Nanobody mutations against a ureidoglycine aminohydrolase cupin domain protein

The surface this nanobody covers is largely acidic, with glutamates and an aspartate spread among exposed aromatic rings and small nonpolar side chains. It is built from strands, neighbouring loops and a short helix of the target, an (S)-ureidoglycine aminohydrolase cupin domain-containing protein from Micrococcales. All structures and outcomes here come from computation, and none is a measurement.

Target sequence: MSAGGESAADEAAAVTGAGGVTGMQPGSVVHARGASLSHEPVEGWQKVSGEPTTAAHELGAFAGTEFGLWEMSAGSMLDVEADEVFLVIGGTATVEFLEPELPSIDLEPGSIVRLGEGMRTRWTVTGAPLRKLYVVEGGE

Starting nanobody: QVQLVESGGGLVQAGGSLRLSCAASGSFSRYNFMGWYRQAPGKQRELVAAIFGGGITIYADSVKGRFTLSRDNAKNTVYLQMNSLKPEDTAVYYCNVYHHQSYWGQGTQVTVSS

Structure prediction before any mutation:
Amino acid sequence: MSAGGESAADEAAAVTGAGGVTGMQPGSVVHARGASLSHEPVEGWQKVSGEPTTAAHELGAFAGTEFGLWEMSAGSMLDVEADEVFLVIGGTATVEFLEPELPSIDLEPGSIVRLGEGMRTRWTVTGAPLRKLYVVEGGE
Amino acid sequence: QVQLVESGGGLVQAGGSLRLSCAASGSFSRYNFMGWYRQAPGKQRELVAAIFGGGITIYADSVKGRFTLSRDNAKNTVYLQMNSLKPEDTAVYYCNVYHHQSYWGQGTQVTVSS
């Protein structure tokens, strides 16, 4: 059974299975608000209240960065951040900065946030789901 | 996508030592953290040890003082040195990379005989 040749129309499909490196090519579009994301429960150390779940989907890379979508359902969780910039696409939440300690911020669609590597945070999503486009340092 | 290559594991007598390793694609600055979880039969998967940006490490209470997590930044590899092993440490050990969501290795069996 050949799985590698099913979608022959995209340039990304032409590299199927070879290195797992696929992503948005110049000229492509993703409609971020409507994209389907697969959620998983947060890990036990992350759960603060409710039954939050998260999803992540890498979209691509450019200019030494990697970008994708992240989403969190209703609830509260602890997290450890990457060096990152993100834009909120939908939802509302509060982010508390636990280490280093900084004033908390309230998120709404259109919020742009800068996170530092290793920041320890608590996220509380009140207008679920909270969806963001993230941009981080790219791999190779 | 995150690629993980893990090794180590095996059978060891109580009181013995074992070292696990896990290499991830990409640099550590890309990830939220990297580390190890374990799952014993009939139990929930639990965090064993993780290393964050800046080199900060955390350990489950049950392994503190016996297990040491370290990293080699040039190889994007973390090592779990497990000393003074007990039968209660018997489990499948999973390498974990947290990059906005968890990514898991295939798991390696550690069996500690009495």

Residues are numbered sequentially along each chain, not by an antibody scheme. At the start, the binder's CDR1 reaches target E58, E66, E137, V80 and W45, and F52 in CDR2 also meets target V80. CDR3 runs from target Q46 and D79 across to W70, E84 and Y134, while framework residues meet target E43 and W45. Each trial mutates the binder and is compared with the reference, the best design up to that point.

Trial 1. F28→Y, in CDR1, scores below the reference. The phenylalanine only grazes target E117, and the tyrosine variant has no reliably predicted placement on the target. So slight a contact does not explain the cost of one added hydroxyl.

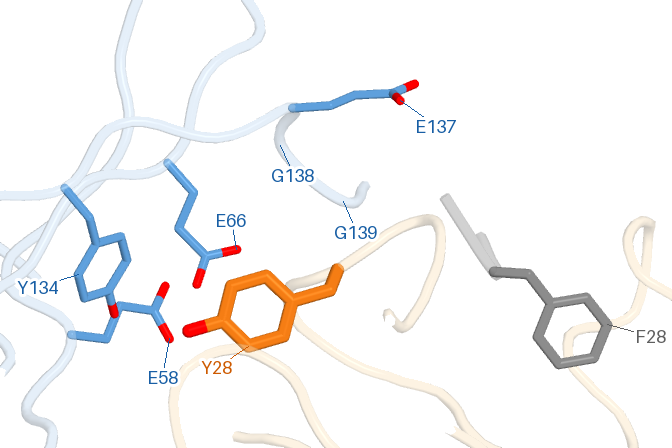
F28→Y laid onto the earlier design's pose near target E58, E66 and E137, with the old side chain gray, the new one orange and target residues blue. Each close-up shows one of several predicted models, with close polar atoms joined by dashes; the text goes by what most predictions agree on, which may be fewer bonds.

Trial 2. N32→P + F33→I in CDR1, with H100→I + Q101→R in CDR3, score below the reference. The original residues cover much of the site: N32 hydrogen bonds to the backbone of target V80, F33 rests on W45, H100 lies against W70 and Y134 while bonding to E84, and Q101 meets A55 and A56. The variant's pose is too uncertain to read, and no single mutation can be blamed.

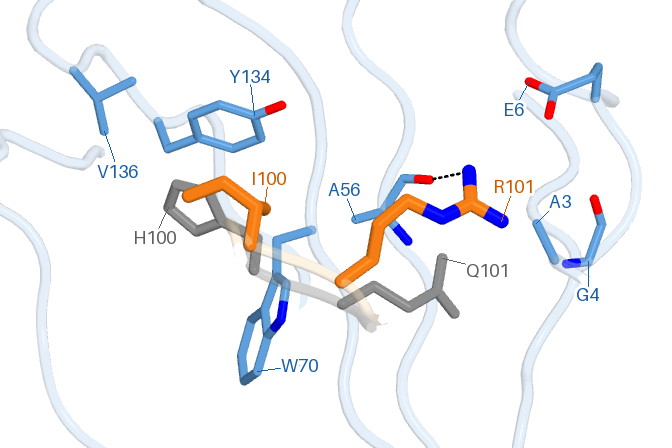
H100→I and Q101→R, with target A56, W70, Y134 and V136.

Trial 3. S102→N, in CDR3, scores far above the starting design and becomes the reference. Asparagine, like serine, only brushes target E43. The gains appear elsewhere, as binder R30 reaches target G139, F33 reaches V80 and framework L47 reaches W45. The amide may help seat CDR3, though its own contact does not account for so large an effect.

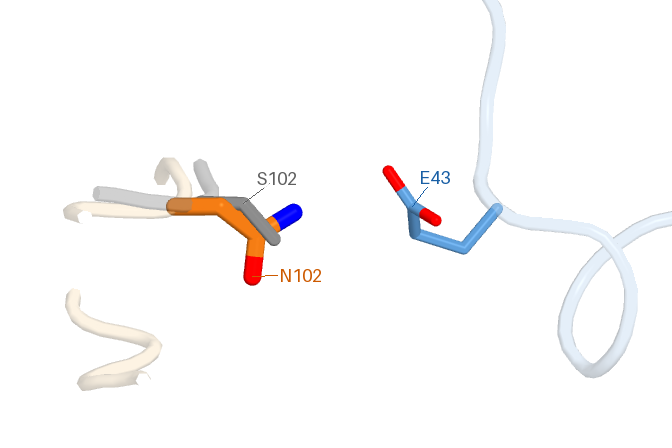
S102→N beside target E43.

Trial 4. Y31→R, in CDR1, lands far below the reference. The tyrosine has only marginal contact with target A82, and with arginine the model finds no dependable binding pose. The ring may support the loop's own shape, but the contacts leave the cause open.

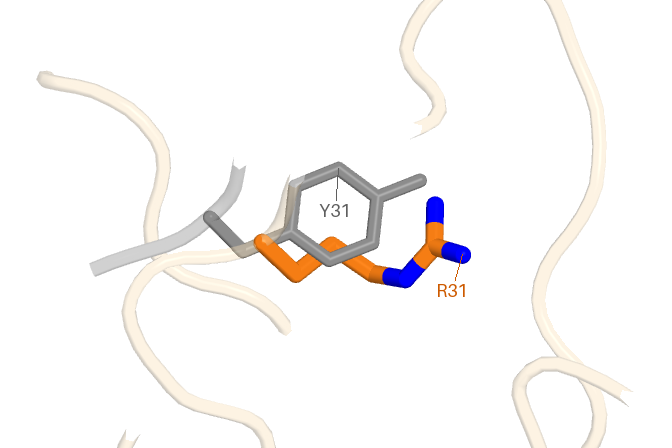
Y31→R, with no target residue close enough to be drawn.

Trial 5. R30→L + N32→D in CDR1 and F52→Y + G53→R in CDR2 together score far below the reference. Beforehand, R30 forms a salt bridge with target E66, N32 bonds to the V80 backbone, F52 lies against V80, G118 and R120, and G53 skims E117 and G118. No trustworthy pose emerges afterward. An aspartate facing an acidic surface is one suspect, but the mutations cannot be separated.

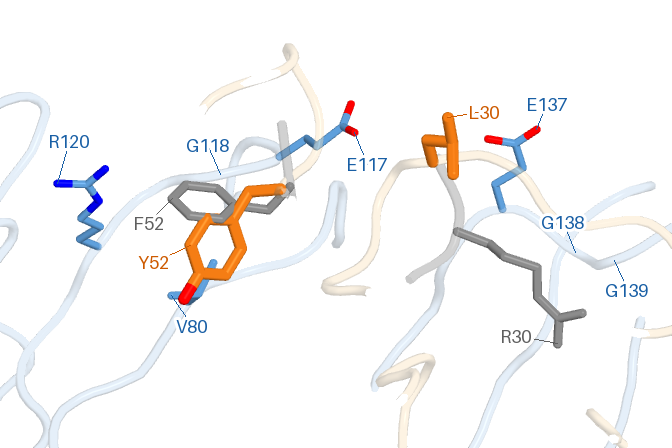
F52→Y and R30→L laid onto the earlier design's pose, with target V80, E117, R120 and E137.

Trial 6. F33→K in CDR1, G53→V + I56→S in CDR2 and H99→R in CDR3 score above the reference, and all are carried forward. Where H99 has a hydrogen bond to target E66, R99 forms a salt bridge, lies along A82 and V136, and bonds to the E137 backbone. Arginine suits such a spot, with a nonpolar stem and a charged tip. K33 keeps target W45 but gives up V80, V53 settles against E117, and S56 stays at the fringe of R120. The pose shifts, bringing binder F52 and Y98 onto target W45 and N32 onto A82, while the S29 bond to target E137 and the framework R45 salt bridge to target E43 are lost. R99 is a plausible contributor, but the credit belongs to the set.

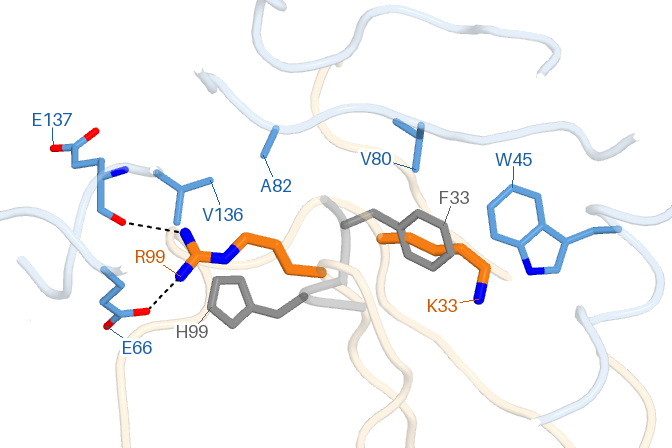
H99→R and F33→K, with target W45, E66, A82, V136 and E137.

Trial 7. Y98→M, in CDR3, scores far below the reference. Tyrosine rests on target W45 and hydrogen bonds to Q46 and D79, whereas methionine only grazes D79 in a shifted pose. The site appears to use both the ring and its hydroxyl, and a flexible nonpolar chain supplies neither.

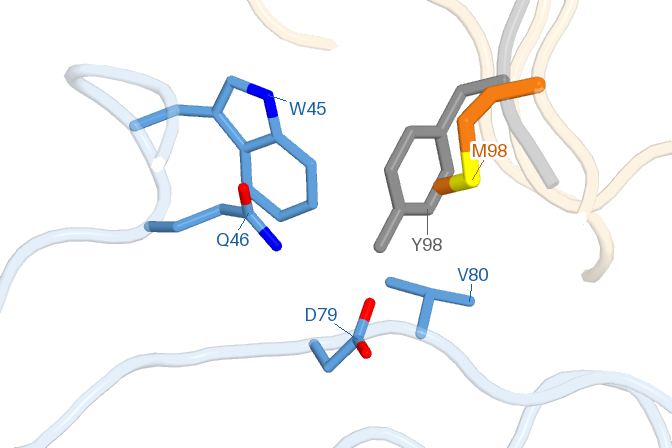
Y98→M, with target W45, Q46, D79 and V80.

Trial 8. H100→I, in CDR3, scores about level with the reference and is not kept. Isoleucine holds on to target Y134 but loses W70 and the hydrogen bond to E84. As the pose shifts, binder N32 trades target A82 for a bond to E117, and V53 leaves E117. The E84 bond seems dispensable, at least when a compact side chain still covers Y134.

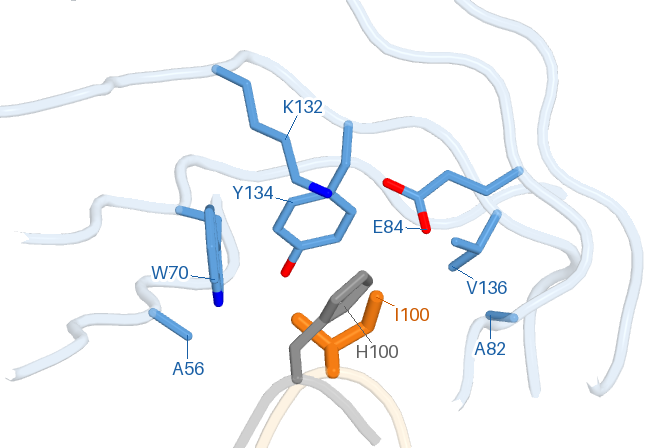
H100→I, with target W70, E84 and Y134.

Trial 9. With Y98→S in CDR3, the design scores below the reference. Serine has a hydroxyl but evidently lacks the reach, making no lasting contact where tyrosine meets target W45, Q46 and D79. The pose moves, and binder R30 picks up target G138. The contacts do not show why serine costs less than methionine.

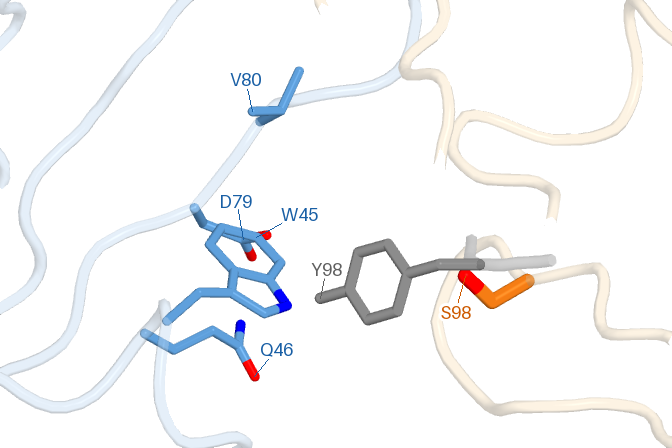
Y98→S, with target W45, Q46, D79 and V80.

Trial 10. S29→P + N32→Y in CDR1, with R99→M + H100→Y in CDR3, score far below the reference. Yet many contacts are new. P29 meets target E137 to G139, Y32 spreads over V80 to A82 with hydrogen bonds to their stretch of backbone, and binder Q101 and N102 gain bonds to target A56 and E40. Y100 keeps the histidine's partners. However, M99 loses the target E66 salt bridge and the E137 bond and only skims A82 and V136, while binder Y37, F52 and V53 let go of target E43, V80 and E117, respectively. These losses may outweigh the additions, though no mutation is isolated.

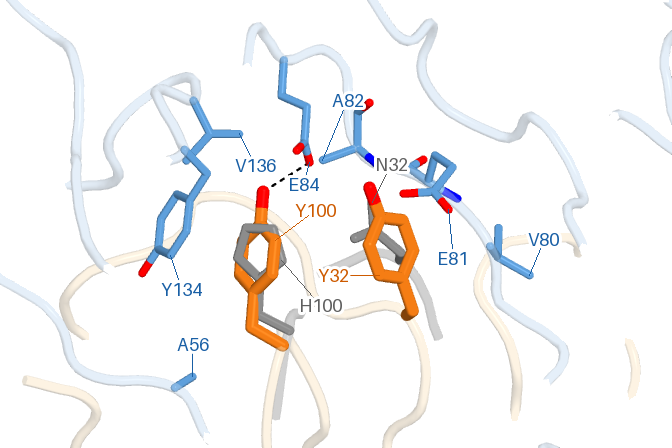
H100→Y and N32→Y, with target V80, E81, A82, E84 and Y134.

Trial 11. H100→R, in CDR3, falls far below the reference. Arginine stays against target W70 and Y134 and turns the E84 hydrogen bond into a salt bridge, but neighbouring binder R99 loses target V136. Since isoleucine is tolerated without any bond to E84, the new charge pair may offer little, while a long cation beside R99 may crowd or repel it.

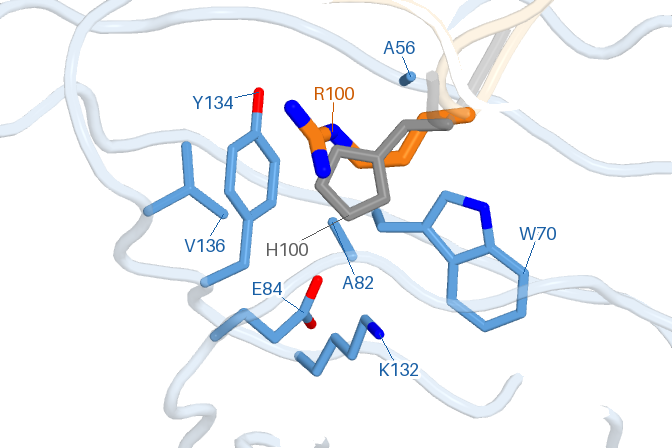
H100→R, with target W70, E84, Y134 and V136.

Trial 12. N102→G, in CDR3, scores far below the reference. The light touch on target E43 disappears, and framework Y37 loses E43 as well. Glycine probably loosens the loop. With serine also much poorer here, asparagine seems to have a structural role larger than its direct contact suggests.

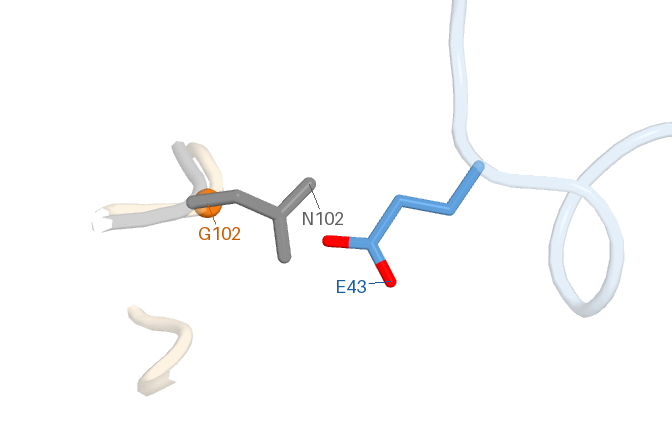
N102→G beside target E43.

Trial 13. N32→T, in CDR1, scores above the reference and replaces it. The asparagine now contacts only target A82. In a shifted pose, threonine keeps A82, adds V80 and restores the hydrogen bond to the V80 backbone seen at the start. A short side chain bearing both a hydroxyl and a methyl seems well matched to exposed backbone among small nonpolar residues.

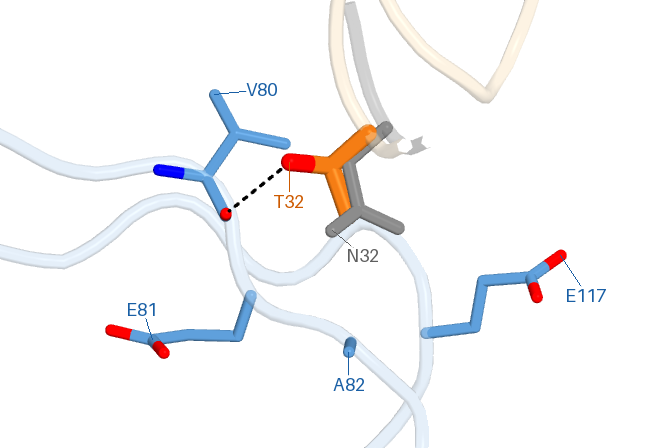
N32→T, with target V80, E81, A82 and E117.

Trial 14. V53→K, in CDR2, comes in below the reference. Valine simply rests against target E117, while lysine adds a salt bridge to it and reaches G118. An exposed ion pair may not repay the cost of shedding water and restraining a flexible chain, but the contacts alone do not explain the drop.

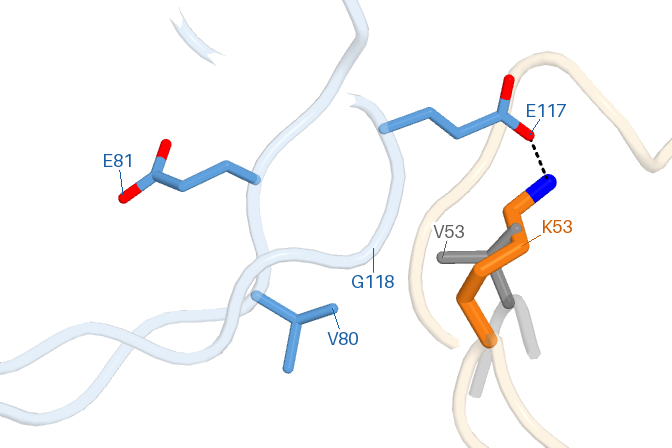
V53→K, with target E117 and G118.

Trial 15. R30→A, in CDR1, scores about the same as the reference, which stays in place. Alanine gives up the salt bridge with target E66 and keeps only a trace of the G139 contact. Binder R99 also pairs with E66 in the reference, which may make R30 redundant.

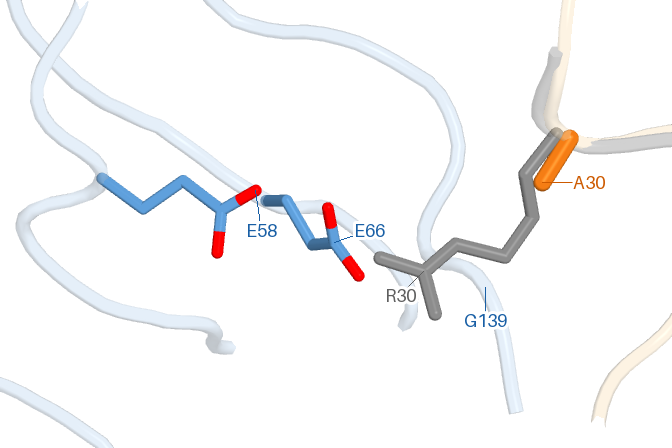
R30→A, with target E58, E66 and G139.

Trial 16. F52→T, in CDR2, scores far below the reference. Phenylalanine spans target W45 and V80, whereas threonine keeps V80 and bonds to E117. The pose shifts, pulling binder T32 off target V80 and K33 off target W45. New salt bridges, from binder K33 to target D79 and binder R45 to target E43, do not compensate, nor does a bond from Y37 to target W45. The ring probably holds this nonpolar cluster together.

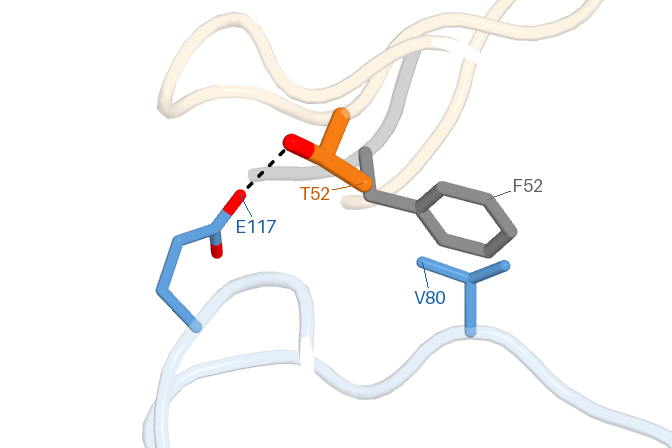
F52→T, with the old binder laid onto the new pose, beside target V80 and E117.

Trial 17. Y98→L, in CDR3, scores below the reference. Leucine only brushes target W45 and cannot hydrogen bond to Q46 or D79. Binder T32 also loses its bond to the target V80 backbone, and R99 comes away from A82 and V136. This suggests that tyrosine helps position its neighbours, and that nonpolar bulk alone is insufficient.

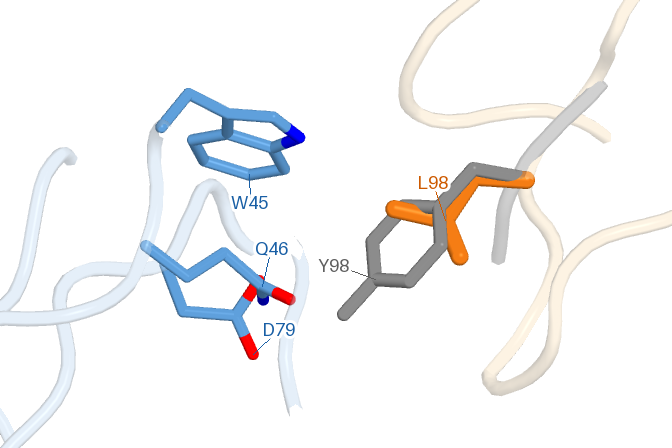
Y98→L, with target W45, Q46 and D79.

Trial 18. S29→Y + T32→A in CDR1 and R99→A + Y103→L in CDR3 score far below the reference. Y29 only skims target E137 to G139, where serine grazes E117. A32 keeps target V80 but loses A82 and the backbone bond. A99 abandons target E66, A82, V136 and E137, and L103 drops the tyrosine's bond to E58. The pose shifts, and binder R30 leaves target G139. With so much removed at once, the loss cannot be assigned to one position.

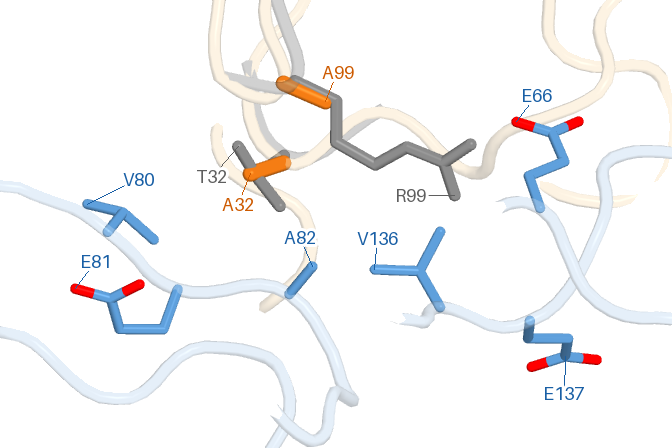
T32→A and R99→A, with target E66, V80, A82, V136 and E137.

The best design overall is that of trial 13, carrying N32→T + F33→K + G53→V + I56→S + H99→R + S102→N. It scores far above the start, and its interface is predicted with confidence. In that model, binder S56 hydrogen bonds to target R120, and both Y37 and N102 hydrogen bond to target E43.

Final nanobody: QVQLVESGGGLVQAGGSLRLSCAASGSFSRYTKMGWYRQAPGKQRELVAAIFVGGSTIYADSVKGRFTLSRDNAKNTVYLQMNSLKPEDTAVYYCNVYRHQNYWGQGTQVTVSS

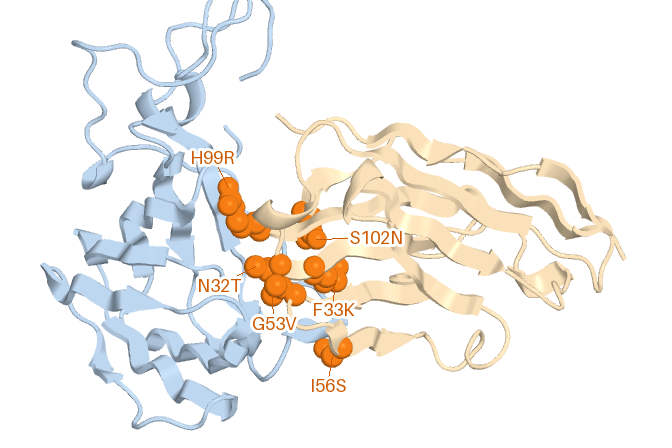
The whole final complex, with the target pale blue, the binder pale orange and side chains that differ from the start as orange spheres.

The predictions favor a binder anchored around target W45 and V80. Binder position 52 suits a phenylalanine spanning both, and position 98 a tyrosine that rests on W45 while bonding to target Q46 and D79. Threonine is favored at 32, against the target V80 backbone, and asparagine at 102, beside target E43. Arginine at 99 fits between target E66, A82, V136 and E137, although it is never tested alone. Position 100 accepts histidine or isoleucine against target Y134, valine is preferred to lysine at 53, and position 30 tolerates alanine.

The predictions disfavor replacing the rings at binder positions 52 and 98 with non-aromatic side chains, or placing glycine at 102. F28 and Y31 are best left alone despite their slight contacts. Although the surface is acidic, the models do not reward positive charge for its own sake: single mutations to arginine at 31 or 100, or to lysine at 53, all score below the reference, even where a salt bridge forms.